The surface that the binder covered on the polyketide cyclase from Maritalea was a largely hydrophobic helical stretch, rich in leucine and methionine, together with neighbouring loops. Arginines in both regions added positive charge. The binder was a minibinder of 66 residues in three helices. All structures and changes in binding described here were predicted, not measured.

Target sequence: MPTITVSEQFNCSPEIAFAVLKDFENTPEFIDGIINSTMLTEGPIDVGSRFRETRIMMGREADEEMEITELQAPSIIKLYAFSRGTEYHTTYEITRNENGAKVTLIFQPKPKTLMAKVMSALFSRMVGQVADLLQKDLRDAKLEAEKRQEQA

Starting binder: DAQKEFFKILYEIAKEALKEMKENGDDDEKEARKLTRMIDAAYDAIHSDDEDDVEHFFEVFDAAFD

Predicted starting complex, target first:
Amino acid sequence: MPTITVSEQFNCSPEIAFAVLKDFENTPEFIDGIINSTMLTEGPIDVGSRFRETRIMMGREADEEMEITELQAPSIIKLYAFSRGTEYHTTYEITRNENGAKVTLIFQPKPKTLMAKVMSALFSRMVGQVADLLQKDLRDAKLEAEKRQEQA
Amino acid sequence: DAQKEFFKILYEIAKEALKEMKENGDDDEKEARKLTRMIDAAYDAIHSDDEDDVEHFFEVFDAAFD
Repeated sequence: MPTITVSEQFNCSPEIAFAVLKDFENTPEFIDGIINSTMLTEGPIDVGSRFRETRIMMGREADEEMEITELQAPSIIKLYAFSRGTEYHTTYEITRNENGAKVTLIFQPKPKTLMAKVMSALFSRMVGQVADLLQKDLRDAKLEAEKRQEQA
Repeated sequence: DAQKEFFKILYEIAKEALKEMKENGDDDEKEARKLTRMIDAAYDAIHSDDEDDVEHFFEVFDAAFD
């Protein structure tokens, strides 16, 4: 599957956008597609922190473990996951502009096994649907960030 | 039905992968069995209204990545 890139304009400060995007334990409260998210590591969110995220995919619960590989306030968050023979690299880039913060999500699956290549071919047929899912997640995060901005 | 479309796409891709293995002389019997089981389970899930067939598909699908 090719790299997918989606963007949203957040009408909030980059610092608020960053805070919302790293709020991994609370994502079920504002990301419609996430039903559970639990930190697997103790202490403050930092590089090396891990969490398990549960979504409904194709009518079924799917769990993914994520690791934070980069955390550069207020501009960069990078996540890593390995699942079913595929490496998943996710980057959030947050850029300050006159309207607040432009947030770009970059999703890079890298299949490593034969079965993972089957999955990659499947998702290549569904690139639009995957992009729409990621865009919806980003829009949900935008709404939460703008809500926090209004309360600040 | 997004779930039925998922089964159809996976069915097509798994059949293509198995065909390519056979045409290239790839004799990895374990991988061929995984693809065959996914093809059969996807076919049943496409053509059935029984939720047990959908559940069976996902069991086969998950097992293919063990």

At the start, the binder's first helix laid Phe6, Ile9, Leu10 and Ile13 around target Leu122. Its second helix covered target Leu114 and Met115. The third brought phenylalanines against target Met58, Met115 and Met119, and acidic side chains to target Arg60 and Arg84. Each design made replacements in the current lead, meaning the best binder up to that point.

The first design carried p.Phe58Arg in helix 3 and was inferior to the starting binder by the score. Binder Phe58 had rested against target Met58 and Arg60, whereas the arginine variant could not be placed reliably. Trading an aromatic surface for a positive charge beside another arginine was a plausible cause.

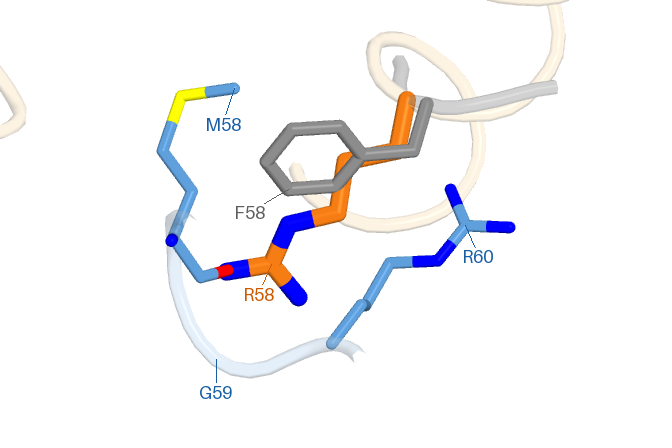
The p.Phe58Arg replacement beside target Met58, Gly59 and Arg60, with the old side chain in gray, the new one in orange and target residues in blue. Dashes in these pictures mark polar contacts in a single prediction; the text goes by what most predictions agree on, which may be fewer bonds.

Combining p.Ala17Thr, p.Glu31Asn and p.Glu55Asp, one in each helix, gave a design that was superior by the score and became the current lead. Thr17 settled against target Val118, which alanine had only grazed. Asn31 kept the contact with target Leu114 and added Met115, while Asp55 preserved the salt bridge to target Arg60. Binder Leu10 lost its contact with target Leu122. Fuller coverage of the hydrophobic stretch may have helped, although no single replacement could be credited.

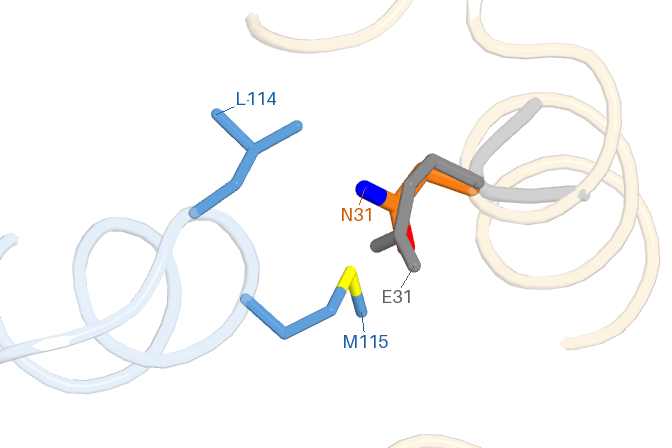
The p.Glu31Asn replacement next to target Leu114 and Met115.

With p.Glu12Pro and p.Phe58Leu, the next design was far inferior by the score. In the current lead, Glu12 had formed a salt bridge with target Arg125, and Phe58 had leaned on target Arg60. The variant gave no dependable binding arrangement. Proline, which lacks a backbone amide hydrogen, could have disrupted helix 1, and leucine could not supply a flat ring.

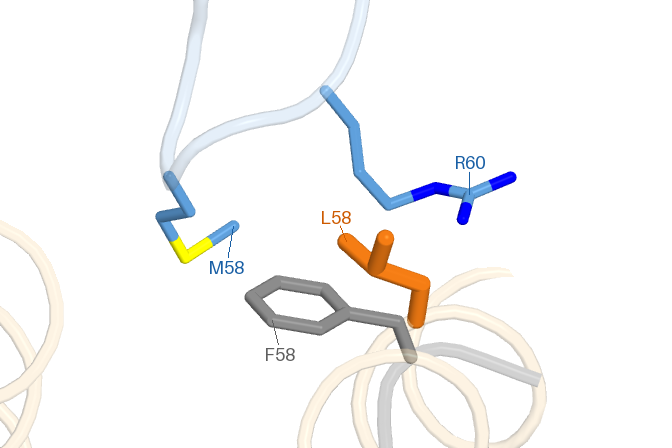
The p.Phe58Leu replacement with target Met58 and Arg60.

The pairing of p.Gln3Ile and p.Phe58Asp was also far inferior by the score. It removed the hydrogen bond from binder Gln3 to the backbone of target Met58, along with the ring lying against target Arg60, and left the binder's placement uncertain. Another setback involving binder position 58 suggested that the ring mattered, though only arginine had been tried there alone.

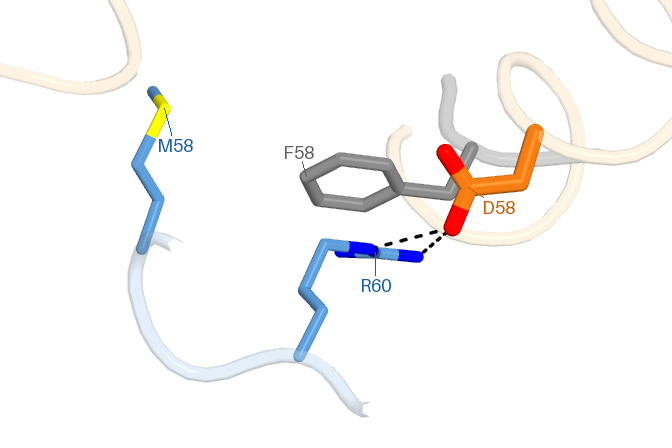
Target Met58 and Arg60 around the p.Phe58Asp replacement.

Next came p.Phe6Leu and p.Ala45Ile, which the score judged far inferior to the current lead. Binder Phe6 had touched both target Met58 and Leu122, while Ala45 in helix 2 had no lasting target contact. Without a trustworthy model of the new complex, a smaller hydrophobic anchor could not be distinguished from crowding within the binder as the cause.

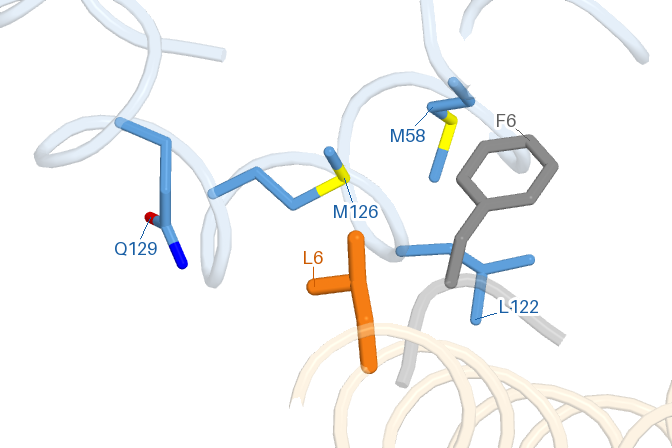
The p.Phe6Leu replacement among target Met58, Leu122, Met126 and Gln129.

A design bearing p.Gln3Asn and p.Phe65Trp was about level by the score and was not kept. The shorter Asn3 merely brushed target Met58 instead of hydrogen bonding to it. In helix 3, Trp65 retained phenylalanine's contacts with target Arg84, Met115 and Met119 and also reached Val118. However, binder Ile9 came away from target Leu122, and binder Phe61 from target Met119, so gains and losses may have cancelled.

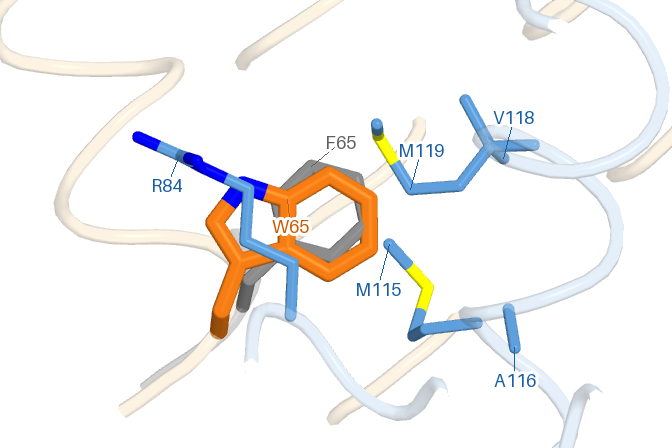
The p.Phe65Trp replacement with target Arg84, Met115, Val118 and Met119.

Three replacements in helix 1, p.Phe6Leu, p.Ile9Val and p.Glu12Lys, together proved inferior by the score. Leu6 still met target Met58 and Leu122, and binder Leu10 regained the latter. Val9 kept target Leu122 but no longer reached Arg125, and Lys12 offered no steady contact in place of glutamate's salt bridge. Disengagement from that arginine was one possible explanation, alongside the smaller side chain at position 6.

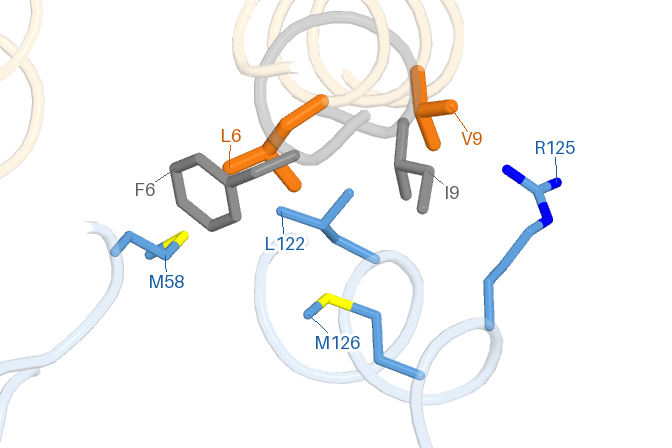
The p.Phe6Leu and p.Ile9Val replacements facing target Met58, Leu122, Arg125 and Met126.

On its own, p.Ile9Asn was superior by the score and was carried forward. Isoleucine had lain against target Leu122 and Arg125; asparagine stayed against the arginine and formed a hydrogen bond with it. Elsewhere, binder Leu10 recovered target Leu122, and the salt bridge to target Arg60 passed from binder Asp55 to Asp62. A less bulky, less hydrophobic residue seemed to suit this spot beside a charged side chain.

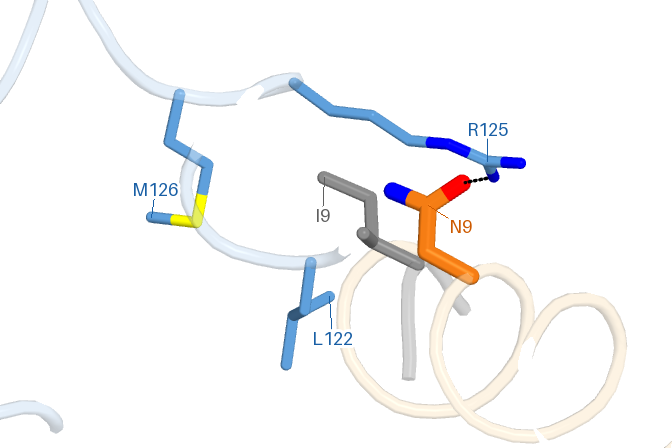
The p.Ile9Asn replacement near target Leu122, Arg125 and Met126.

In helix 3, p.Glu59Asp and p.Phe61Leu produced a design superior by the score, which took over as the current lead. Asp59 lightly touched target Arg60, where glutamate had made no stable contact, and Leu61 took the ring's place against target Met119. Binder Phe6 gained target Phe123, and the bridge to target Arg60 returned from binder Asp62 to Asp55. The interface may have seated more comfortably, but the two contributions were not separated.

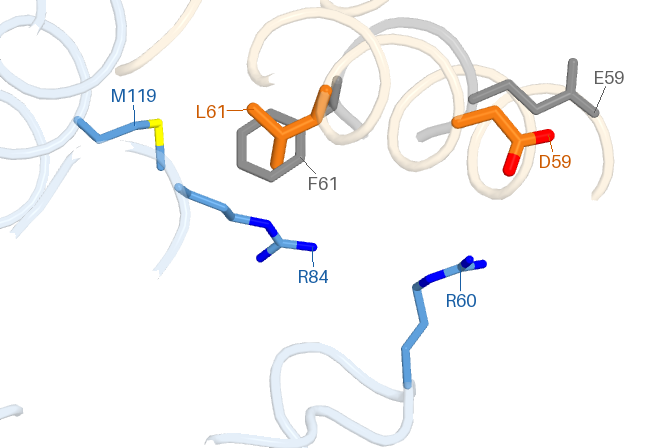
The p.Phe61Leu and p.Glu59Asp replacements with target Arg60, Arg84 and Met119.

Introducing p.Asn9Ala and p.Val54Ile left the score essentially unchanged, and the current lead stood. Ala9 still touched target Arg125 but gave up asparagine's hydrogen bond and the contact it had by then made with target Leu122. Binder position 54, in helix 3, had no regular target contact with either side chain. The hydrogen bond therefore appeared dispensable.

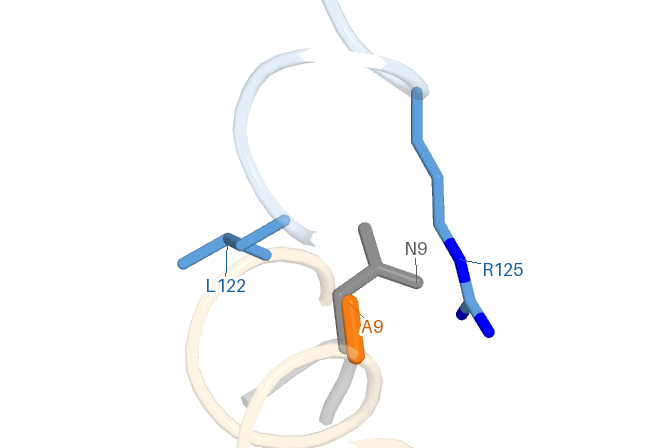
The p.Asn9Ala replacement beside target Leu122 and Arg125.

When p.Asn9Ala was paired with p.Ala2Lys, the design was again comparable by the score and was not adopted. Near the binder's amino terminus, Lys2 skimmed target Gln129, whereas alanine had skimmed target Met58. Ala9 once more kept only its contact with target Arg125. The two alanine designs hinted that the earlier gain at position 9 owed more to removing isoleucine than to adding a hydrogen bond.

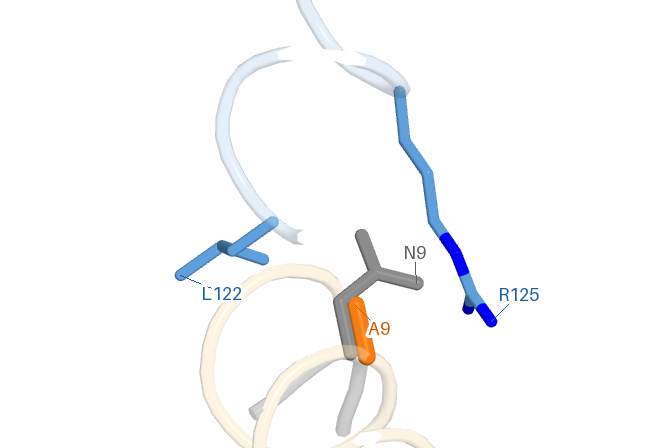
Target Leu122 and Arg125 with the p.Asn9Ala replacement.

The score placed p.Phe6Met with p.Phe65Glu as far inferior to the current lead. Binder Phe6 had nestled among target Met58, Met119, Leu122, Phe123 and Met126, and Phe65 had covered target Arg84, Met115 and Met119. No credible complex emerged without the two rings. Glutamate could in principle pair with the arginine, but putting its charge against methionines was probably costly.

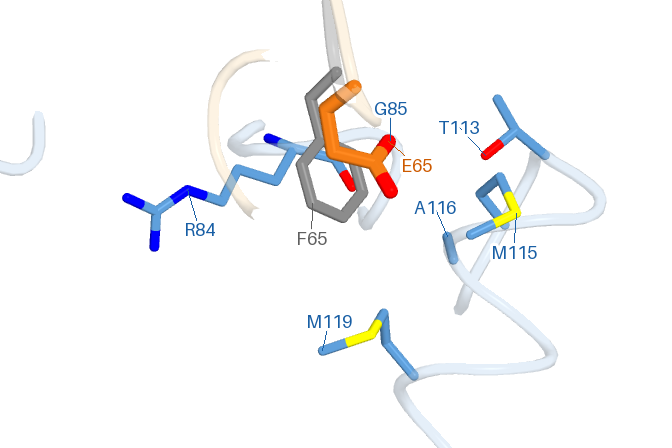
The p.Phe65Glu replacement near target Arg84, Met115 and Met119.

Another design combined p.Asn9Phe, p.Leu35Phe and p.Phe65Tyr and was far inferior by the score. Previously, Asn9 had hydrogen bonded to target Arg125, while Leu35 and Phe65 had shared target Met115. The new contacts could not be established. All three replacements added bulk, so overcrowding was a reasonable guess, and tyrosine also brought a hydroxyl to a mostly nonpolar site.

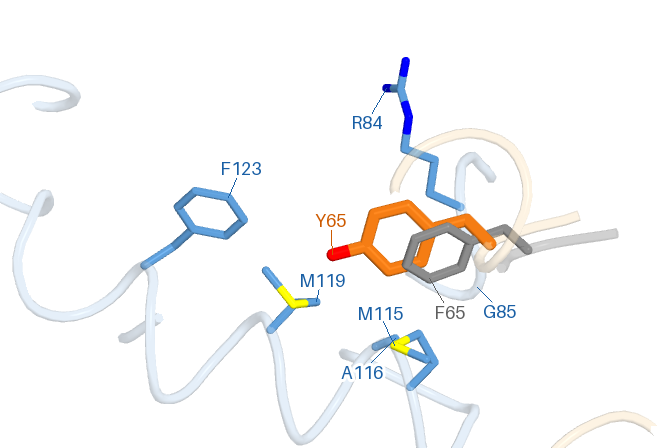
The p.Phe65Tyr replacement among target Arg84, Met115, Met119 and Phe123.

Making p.Ile13Phe and p.Asp55Leu likewise gave a design far inferior by the score. Binder Ile13 had fitted against target Val118, Ala121, Leu122 and Arg125, and Asp55 had paired with target Arg60. The variant's position on the target was unresolved. A ring may have been too large for isoleucine's niche, and leucine had no charge to sustain the salt bridge.

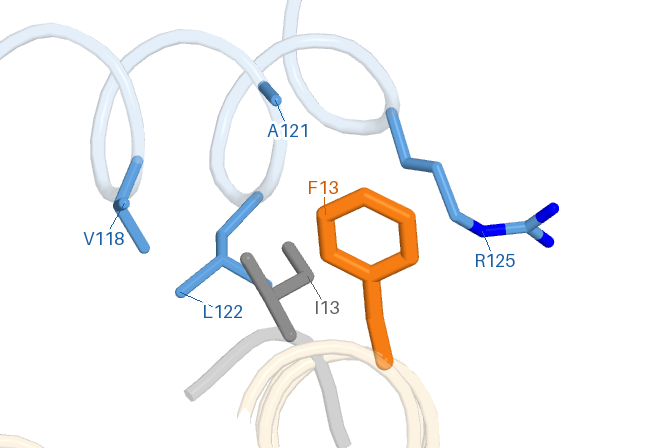
The p.Ile13Phe replacement against target Val118, Ala121, Leu122 and Arg125.

The set of p.Leu10Pro, p.Met21Phe and p.Leu35Ile came out far inferior by the score. The original side chains had touched target Leu122, Leu114 and Met115, respectively, and the altered binder found no convincing fit. Proline in the middle of helix 1 was a natural suspect, although the changes of shape at the other two positions could have contributed.

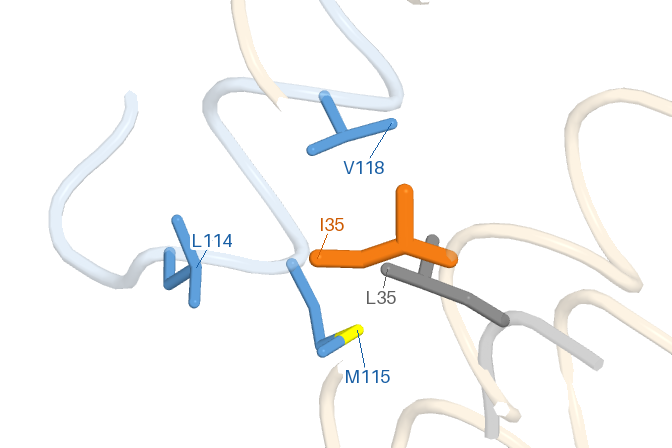
The p.Leu35Ile replacement next to target Leu114, Met115 and Val118.

The single replacement p.Glu12Arg was inferior by the score. Where glutamate had formed a salt bridge with target Arg125, the new arginine put two positive charges close together, and binder Ile13 also lost touch with that target residue. This isolated reversal supported a preference for an acid at position 12, consistent with the earlier design containing lysine there.

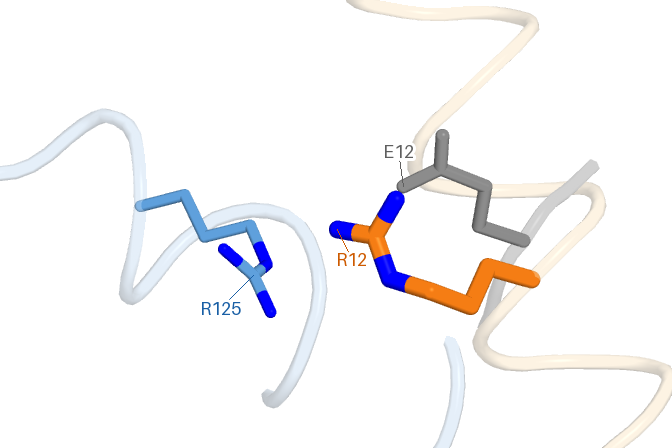
The p.Glu12Arg replacement opposite target Arg125.

With p.Gln3Arg and p.Lys15Ser in helix 1, the design was superior by the score and became the current lead. Arg3 gave up glutamine's hydrogen bond to the backbone of target Met58 and found no steady partner on the target. Neither lysine nor serine at binder position 15 had one either. The contacts did not explain the improvement.

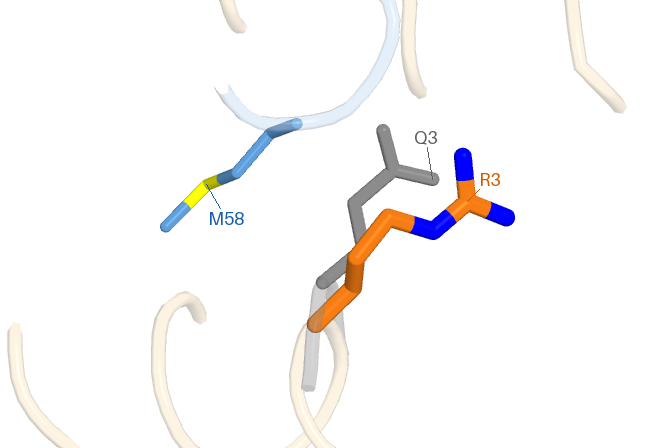
The p.Gln3Arg replacement near target Met58.

A design with p.Ala2Leu, p.Glu5Leu and p.Met38Ile was inferior by the score. At previously unengaged positions in helix 1, Leu2 reached target Met126 and Gln129, and Leu5 also met Met126. Binder Phe6 and Leu10 both gained target Met119. In helix 2, however, Ile38 only grazed target Met115, which methionine had covered, and binder Thr17 lost target Leu114. New contacts elsewhere apparently did not compensate for loosening this end of the hydrophobic stretch.

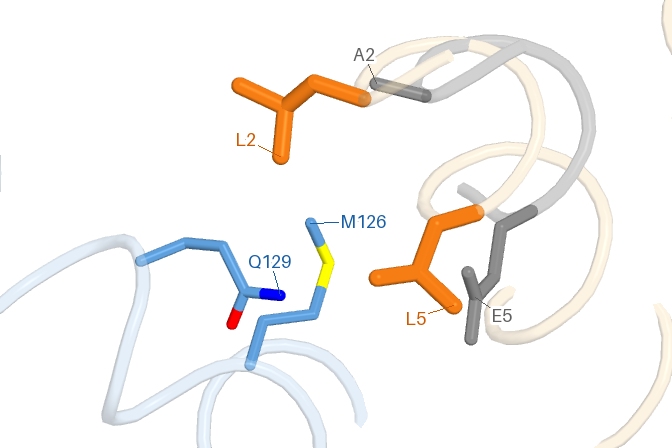
The p.Ala2Leu and p.Glu5Leu replacements with target Met126 and Gln129.

The best design overall therefore carried p.Gln3Arg, p.Ile9Asn, p.Lys15Ser, p.Ala17Thr, p.Glu31Asn, p.Glu55Asp, p.Glu59Asp and p.Phe61Leu. It was far superior to the starting binder by the score, and its interface was predicted with confidence.

Final binder: DARKEFFKNLYEIASETLKEMKENGDDDEKNARKLTRMIDAAYDAIHSDDEDDVDHFFDVLDAAFD

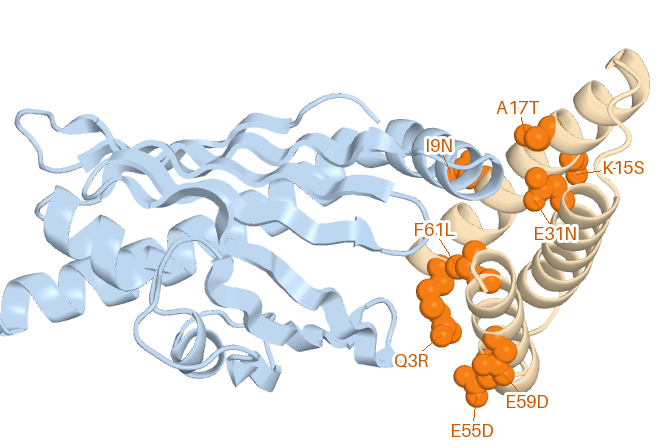
The whole final complex, with the target in pale blue, the binder in pale orange and side chains that differ from the start as orange spheres.

Against this target, the predictions favored a hydrophobic binding face edged with acids. Phenylalanines at binder positions 6, 58 and 65 covered the target's methionines and their neighbours. Binder Leu10 and Ile13 met target Leu122, binder Leu35 and Met38 met target Met115, and leucine sufficed at position 61 against target Met119. Binder Thr17, Met21 and Asn31 gathered around target Leu114. The target's arginines each had acidic partners from the binder: Glu12 for Arg125, Asp55 and Asp59 for Arg60, and Asp62 for Arg84. A small residue, asparagine or alanine, suited binder position 9.

The predictions disfavored positive charge at binder positions 12 and 58, next to target arginines. With less certainty, because the replacements came in groups, they also disfavored proline in helix 1, loss of the three anchoring rings, and aromatic bulk at positions 9, 13 and 35. Additional hydrophobic contacts did not by themselves ensure better predicted binding.